# Side-chain swaps in a minibinder against shikimate kinase

The target is shikimate kinase from Actinomycetota, an enzyme that phosphorylates shikimate on the route to aromatic amino acids. The site combines a largely hydrophobic helical surface, scattered charges and a glycine-rich loop bearing a tryptophan.

Target sequence: MKSLVLIGPAAAGKSTVGALVAAALGRPFIDLDEVAAAYYEEAGQPLDDLIRHIAHVGLVAAHRWWQPARAHAAVRVIGDHPNTVIAFGAGHSHFEDDVAAEPVHHALADCFVVLLLPAADPEVAHRVLADRCTQERGEGWGGSTFLLDWVRSAQNLALADNVVYTGSRTAGEVADEVVGHVRHDAHR

Starting binder, 68 residues: MFKNLSAEERRELNIEVMDRLAEMRKQGASKEEFLKYLEKFKEDFPEFFEEFMSDFSFVFDLFFPKNN

Predicted starting complex, target first:
Amino acid sequence: MKSLVLIGPAAAGKSTVGALVAAALGRPFIDLDEVAAAYYEEAGQPLDDLIRHIAHVGLVAAHRWWQPARAHAAVRVIGDHPNTVIAFGAGHSHFEDDVAAEPVHHALADCFVVLLLPAADPEVAHRVLADRCTQERGEGWGGSTFLLDWVRSAQNLALADNVVYTGSRTAGEVADEVVGHVRHDAHR
Amino acid sequence: MFKNLSAEERRELNIEVMDRLAEMRKQGASKEEFLKYLEKFKEDFPEFFEEFMSDFSFVFDLFFPKNN
């Protein structure tokens, strides 16, 4: 079976749901944000360089500059981890430039891709995720300039083999649905 | 007390905060320790704090790996 890749905006539950799905399928789980530091080094754009860029040009410009490292990490983790459940960070599937995205989209064609969103309505989804960020970190955290872009991402919609709307369900209930999709795909 | 910052003052604060982040990461500091450091800016520089936290929130987990 091909690897399962969970994509979606920050705070969508990719890591929590991914770990539960991996356990149910008896497969390893990788959170790309936890393992990608070495991949960023391979690309010549380690995290310390990103921090320096943010200091001098601001977060938005630095994140755009960092697209090659984000793309490299996504491609490399897929190659290193066959038959694995992988949670992507939001910036590993959604890119500012089509040229930067192409290697990742090509690599994902060999995976089963599930997009997690809180709701089908982008405004509802954005509010739910912004509220989660505020609850976790307090006032001032809920207004990321990227969050709406990730929620509305046409790239993520085009990549997804299935979109799973989490709503008010538990992580376990969401994971059960994802497992069902993975098993259905495997019987093809 | 000066709560509104010039563009140059904002850049200087951003550099100070990002340098501190780099140092705290080298020392293995937790996400919670960095957030505590940031709180000192909330009362004195509320616009800076709000803007920084909004921007930083989407990359936050990249800089602080989850604990074993």

All structures and binding effects here, however plausible, are computed rather than measured. Every swap is made in the binder and judged against the running best, initially the starting design.

## Round 1: Leu35 to Val, Phe58 to Arg

Leu35, in helix 2, touches target Trp141. Phe58, in helix 3, sits against target Leu59, His63, Phe146 and Trp150. When it comes to this pair, predicted binding gets worse.

The variant has no reliable placement and is dropped. Putting a charge in a mostly hydrophobic pocket is a likely cost, though the shorter valine may contribute.

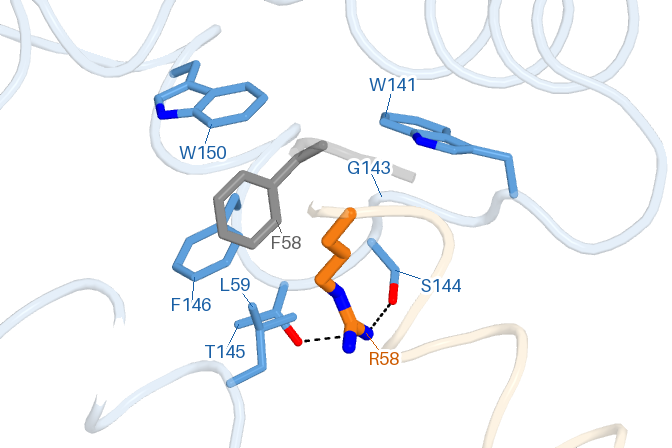
Phe58 to Arg, with the old side chain gray, the new one orange and target residues, including Leu59, Phe146 and Trp150, blue. Throughout, dashed lines are the polar contacts of just the one model drawn; the description keeps to bonds found in a majority of the models.

## Round 2: Phe58 to Tyr, Leu62 to Ala

Phe58 occupies its pocket while Leu62, a turn along helix 3, meets target Asp33 and Trp66. Bottom line on these swaps: poorer predicted binding.

The binding geometry is uncertain. The added hydroxyl may be awkward to bury, or alanine may leave a gap.

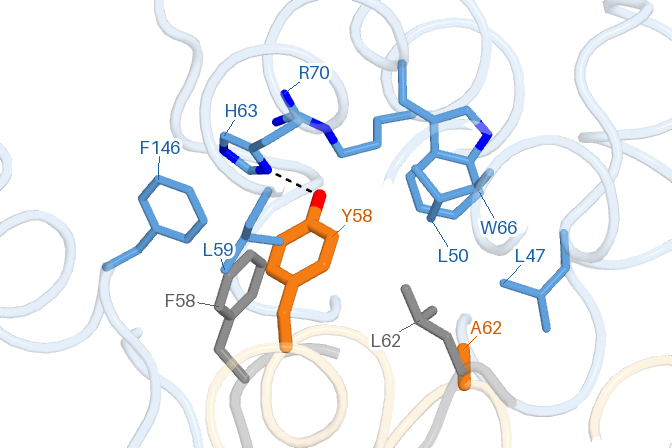
Phe58 to Tyr and Leu62 to Ala, with target residues including Leu59, His63, Trp66 and Phe146.

## Round 3: Ser57 to Ile, Phe58 to Asn

Ser57, next to the pocket-filling Phe58 in helix 3, rests against target Trp141. Note on this pair: modelled binding goes down.

No dependable complex emerges. Asparagine probably replaces the ring poorly, although the branched isoleucine could also be responsible.

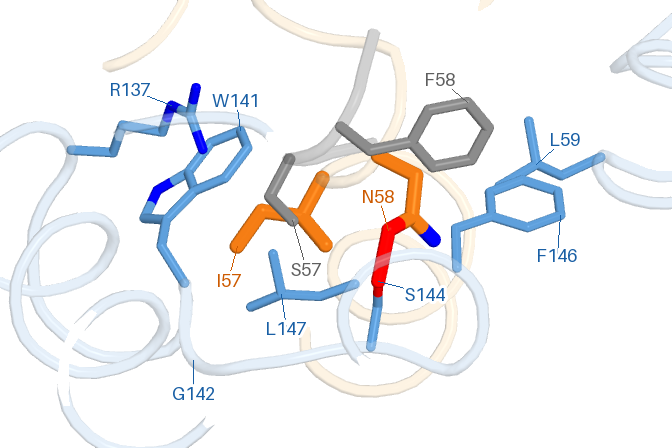
Phe58 to Asn and Ser57 to Ile, with target residues including Leu59, Trp141 and Phe146.

## Round 4: Leu21 to Arg

Leu21, in helix 1, contacts target Ile51. After this swap, the binder is expected to lose affinity relative to the running best.

Its new contacts cannot be assigned. A charged side chain plausibly suits the nonpolar isoleucine less well than leucine does.

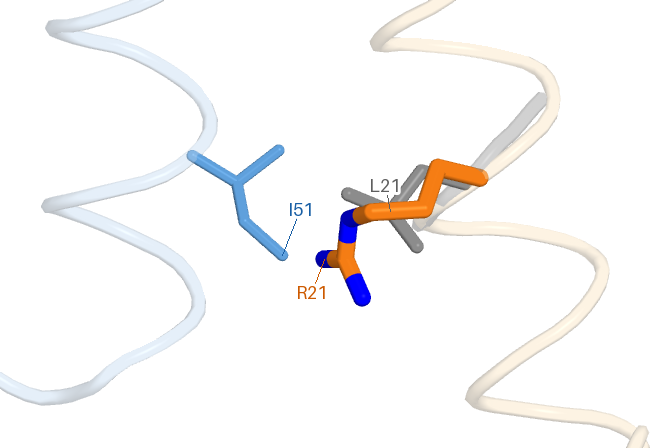
Leu21 to Arg, overlaid on the earlier design's pose, with target Ile51.

## Round 5: Asp55 to Ser, Pro65 to Leu

Asp55, in helix 3, lies against target Leu59, and Pro65, in the binder's tail, grazes target Glu34. Now, when it comes to these swaps, computed binding gets worse.

The variant cannot be placed with certainty. Losing either the carboxylate or proline's rigidity might be the cause.

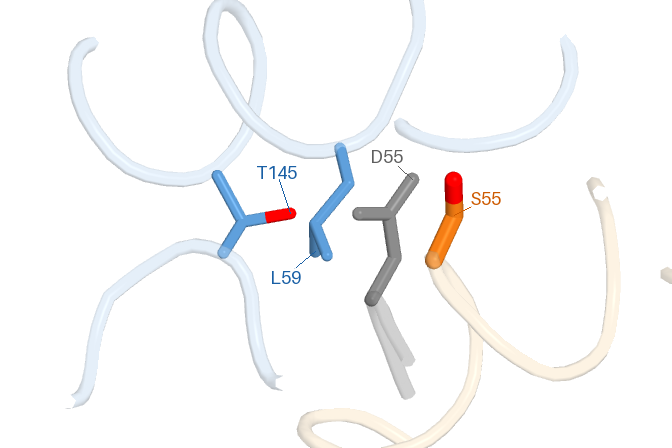
Asp55 to Ser, with target Leu59 and Thr145.

## Round 6: Asp55 to Phe

Asp55, beside target Leu59, now changes alone. Bottom line on phenylalanine here: poorer modelled binding.

No trustworthy arrangement results. A ring might seem a natural partner for leucine, but this position may need aspartate's small size or charge.

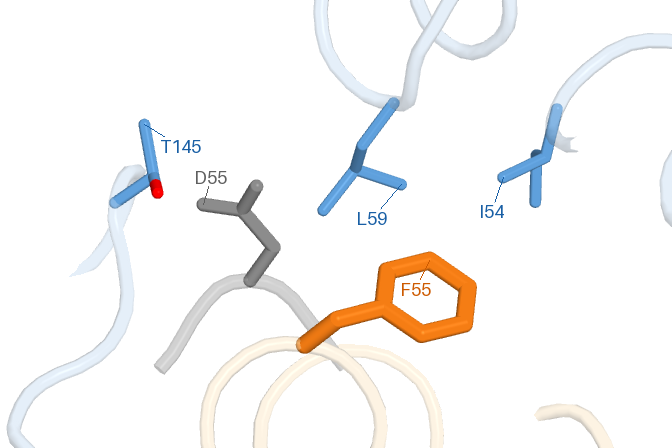
Asp55 to Phe, with target Ile54, Leu59 and Thr145.

## Round 7: Met18 to Gln, Phe56 to Leu

Met18, in helix 1, covers target Ile51, Ile54 and Ala55, while Phe56, in helix 3, touches target Trp141. Note on this pair: predicted binding stays about put.

Gln18 retains only target Ala55, and Leu56 still reaches target Trp141. The binder shifts, bringing its Ile15 to target His56 and its Phe49 to target Trp141, while its Phe58 leaves target Trp150. Gains and losses may cancel. Neither swap is kept.

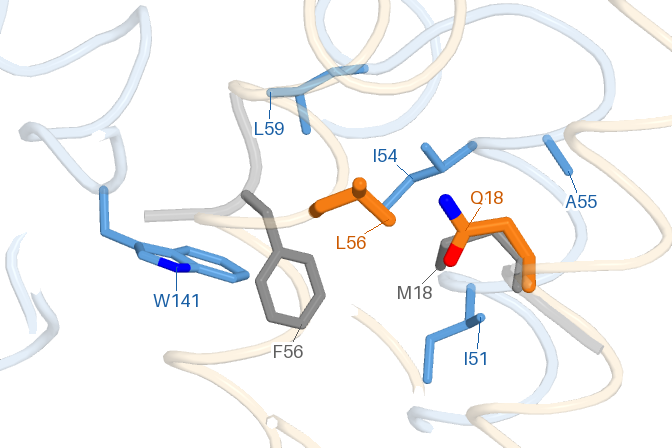
Met18 to Gln and Phe56 to Leu, with target residues including Ile51, Ala55 and Trp141.

## Round 8: Asp55 to Met

A flexible, nonpolar side chain replaces Asp55 next to target Leu59. After this swap, the binder shows a predicted loss in affinity against the running best.

Its position is unresolved. Since methionine and phenylalanine both fall short, ring shape alone seems an unlikely explanation, and the aspartate itself may matter.

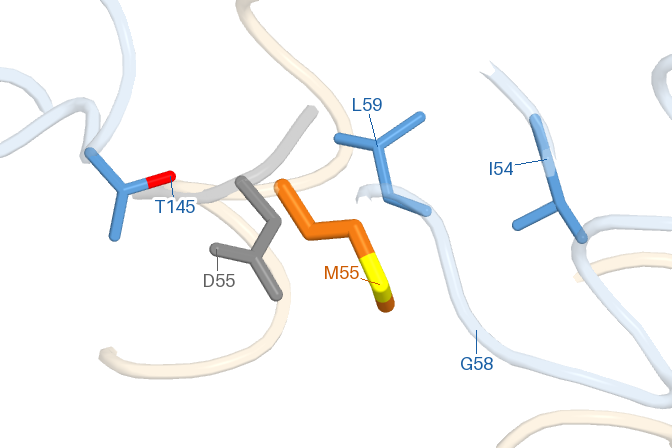
Asp55 to Met, overlaid on the earlier design's pose, with target Ile54, Gly58, Leu59 and Thr145.

## Round 9: Leu62 to Arg

Leu62 contacts target Asp33 and Trp66 from helix 3. When it comes to arginine here, modelled binding stays roughly where it was.

Arg62 leans on target Leu47 instead. In the shifted complex, binder Asp19 forms a salt bridge with target Arg52, while binder Met53 leaves target Trp141. The trade appears even, and the starting design remains the running best.

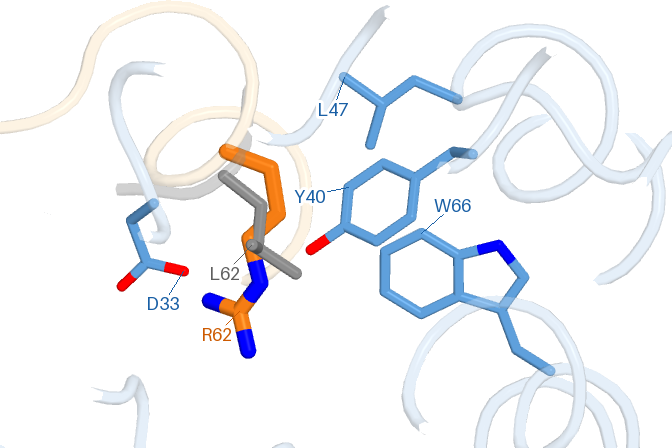
Leu62 to Arg, with target Asp33, Tyr40, Leu47 and Trp66.

## Round 10: Leu21 to Ser, Phe58 to Leu

Leu21 touches target Ile51, and Phe58 fills the pocket around target Leu59 and Phe146. Bottom line on this pair: poorer computed binding.

There is no credible complex to inspect. Both swaps remove hydrophobic surface, so either could account for the loss.

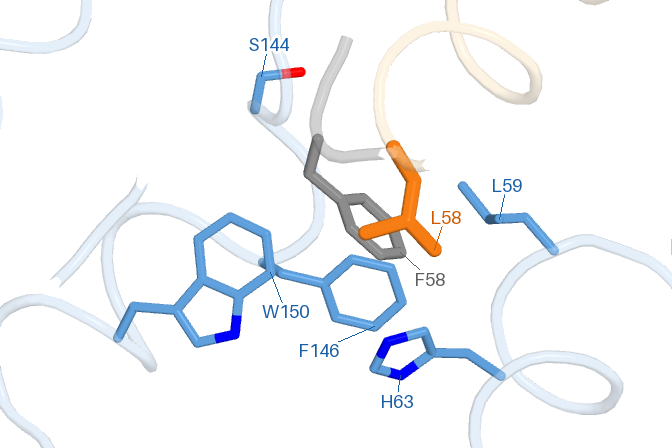
Phe58 to Leu, with target residues including Leu59, His63, Phe146 and Trp150.

## Round 11: Arg25 to Lys, Phe60 to Leu

Arg25, in helix 1, forms a salt bridge with target Asp48. Phe60, in helix 3, lies against target Arg137 and Trp141. Note on these swaps: predicted binding goes up sharply.

Lys25 has no lasting target contact, and Leu60 keeps only target Trp141. The binder resettles, with its Ile15, Asp55 and Val59 gaining target His56, Ile54 and Ile51, respectively, while a few other contacts lapse. The smaller leucine may let helix 3 seat better, but neither swap is tested alone. Both carry forward in the new running best.

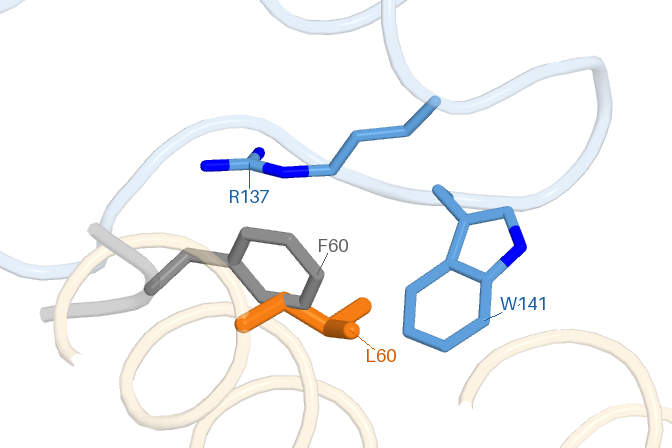
Phe60 to Leu, with target Arg137 and Trp141.

## Round 12: Lys42 to Asn, Pro65 to Tyr

Lys42, in helix 2, hydrogen-bonds to the backbone of target Glu139, and Pro65 now rests on target Asp33. After these swaps, the binder is expected to show lower affinity than the running best.

Asn42 makes no persistent target contact, and Tyr65 meets target Arg137 instead. Asparagine may be too short to reach the target loop, or losing proline may loosen the tail.

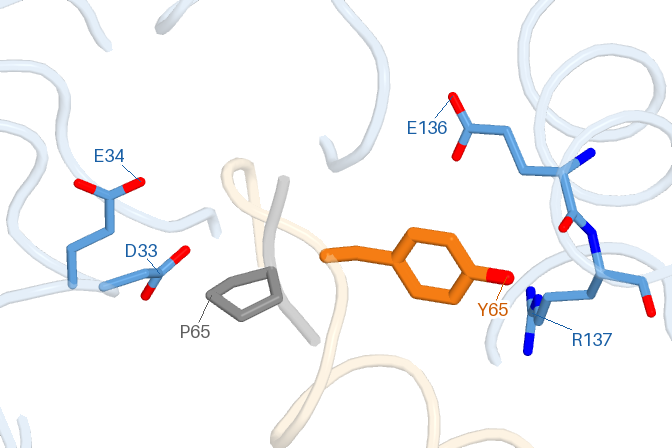
Pro65 to Tyr, with target Asp33, Glu34, Glu136 and Arg137.

## Round 13: Phe56 to Leu, Ser57 to Trp

Both helix 3 residues touch target Trp141. Now, when it comes to this pair, predicted binding gets worse.

Trp57 keeps that contact, but Leu56 loses it. Leu56 does reach the target tryptophan in round 7, so its bulky new neighbor may be interfering, although the two designs also differ elsewhere.

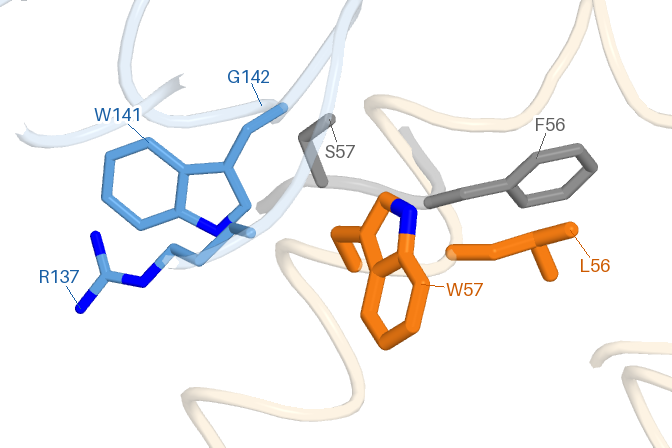
Ser57 to Trp and Phe56 to Leu, with target Arg137, Trp141 and Gly142.

## Round 14: Phe49 to Glu, Asp55 to Leu

In helix 3, Phe49 contacts target Trp141 and Asp55 contacts target Ile54. Bottom line on these swaps: much poorer predicted binding.

Glu49 only brushes target Gly140. Leu55 reaches target Ile54 and Leu59, while binder Val59 loses target Ile51. Taking an aromatic partner from the tryptophan is probably costly, but replacing Asp55 is unfavorable on its own in earlier rounds, so both may contribute.

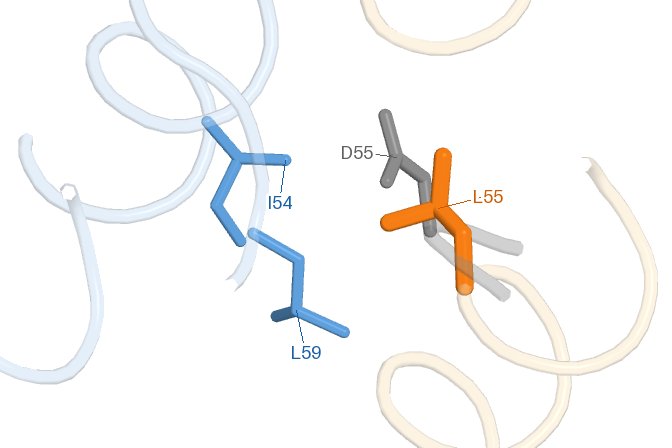
Asp55 to Leu, with target Ile54 and Leu59.

## Round 15: Ser54 to Glu

Ser54, in helix 3, hydrogen-bonds to target Thr145. Note on glutamate here: computed binding goes up.

Glu54 bonds to both the side chain and backbone of target Thr145 and lies against target Gly143. Binder Glu39, Met53 and Ser57 gain contacts with target Trp141, Gly142 and Arg137, respectively. The longer reach and carboxylate likely secure the glycine-rich loop, whose backbone is accessible. This swap joins the running best.

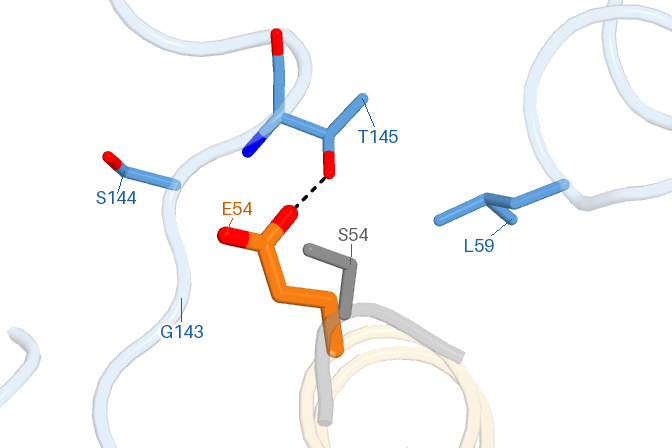
Ser54 to Glu, with target Leu59, Gly143, Ser144 and Thr145.

## Round 16: Met18 to Phe

Met18 now touches target Ile51 and Ala55 from helix 1. After this swap, the binder shows a large predicted loss in affinity relative to the running best.

Phe18 keeps both partners and adds target Ile54, and binder Asn14 gains a hydrogen bond to the backbone of target Ala55. However, binder Ile15, Glu39 and Met53 lose their packing against target Ala55, Trp141 and Gly142, respectively. The rigid ring may fit locally while disturbing the wider interface.

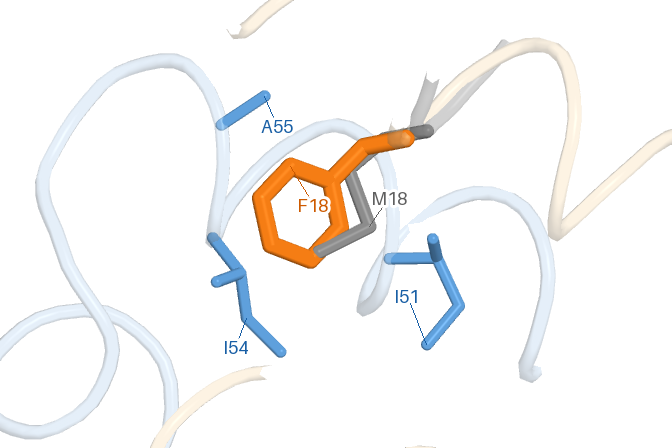
Met18 to Phe, with target Ile51, Ile54 and Ala55.

## Round 17: Phe52 to Lys

Phe52, in helix 3, has no consistent contact with the target. When it comes to lysine here, modelled binding gets worse.

Lys52 has none either, so direct contacts do not explain the result. Binder Ile15 and Glu39 lose packing against target Ala55 and Trp141, perhaps because the ring supports the binder's own fold.

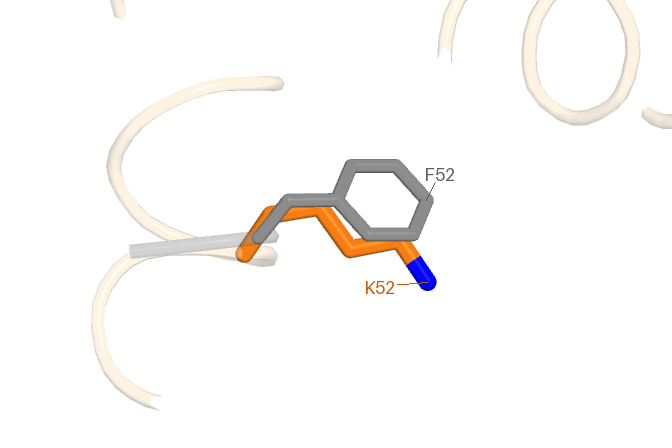
Phe52 to Lys, with no target residue near enough to draw.

## Round 18: Lys42 to Met

Lys42, in helix 2, now only skims target Glu139 and Gly140. Bottom line on methionine here: much poorer predicted binding.

Met42 holds no stable target contact. Binder Glu39 loses its hydrogen bond and packing with target Trp141, and binder Met53 leaves target Gly142. Lysine's charge may help align helix 2 with the target loop, which would also fit the asparagine result in round 12.

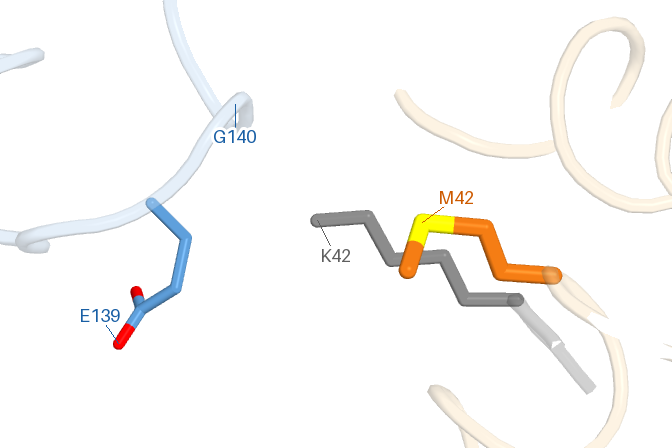
Lys42 to Met, with target Glu139 and Gly140.

## The design with Arg25 to Lys, Ser54 to Glu and Phe60 to Leu

The overall best is the round 15 design. It is predicted to bind far better than the start, and its interface is modelled with confidence.

Final sequence: MFKNLSAEERRELNIEVMDRLAEMKKQGASKEEFLKYLEKFKEDFPEFFEEFMEDFSFVLDLFFPKNN

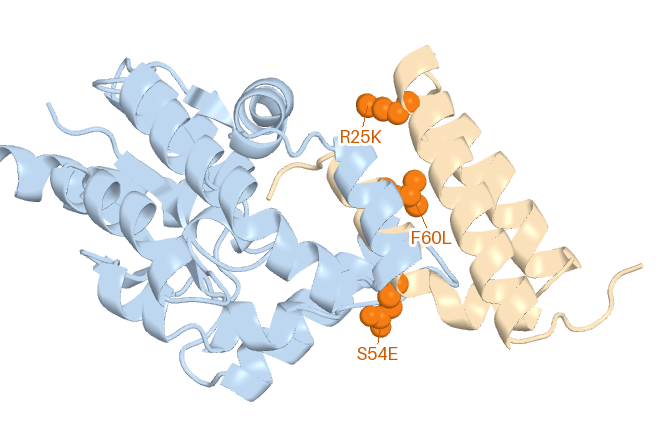
The whole final complex, with the target pale blue, the binder pale orange and side chains that differ from the start as orange spheres.

## What this target wants from a binder

On the target's helical surface, the predictions favor hydrophobic side chains of suitable size. Binder Ile15, Met18, Val59, Leu62 and Phe63 cover the patch around target Leu47, Ile51 and Ala55. Binder Phe58 sits among target Ile54, Leu59, His63 and Phe146. Every variant replacing it fares worse, though each carries a second swap.

At the target loop, they favor a mostly nonpolar enclosure for Trp141, built from binder Leu35, Leu38, Phe49, Met53, Phe56 and Leu60. The large predicted gain comes from binder Leu60 and Lys25 together. Polar groups complete the arrangement: binder Glu54 and Glu39 hydrogen-bond to target Thr145 and Trp141, and binder Asp19 and Asp61 form salt bridges with target Arg52 and Arg137.

Within the binder, the predictions argue against phenylalanine at position 18, arginine at 21 and hydrophobic replacements for Asp55. They also favor keeping Lys42 and Phe52, which appear to support the interface despite little or no direct contact with the target.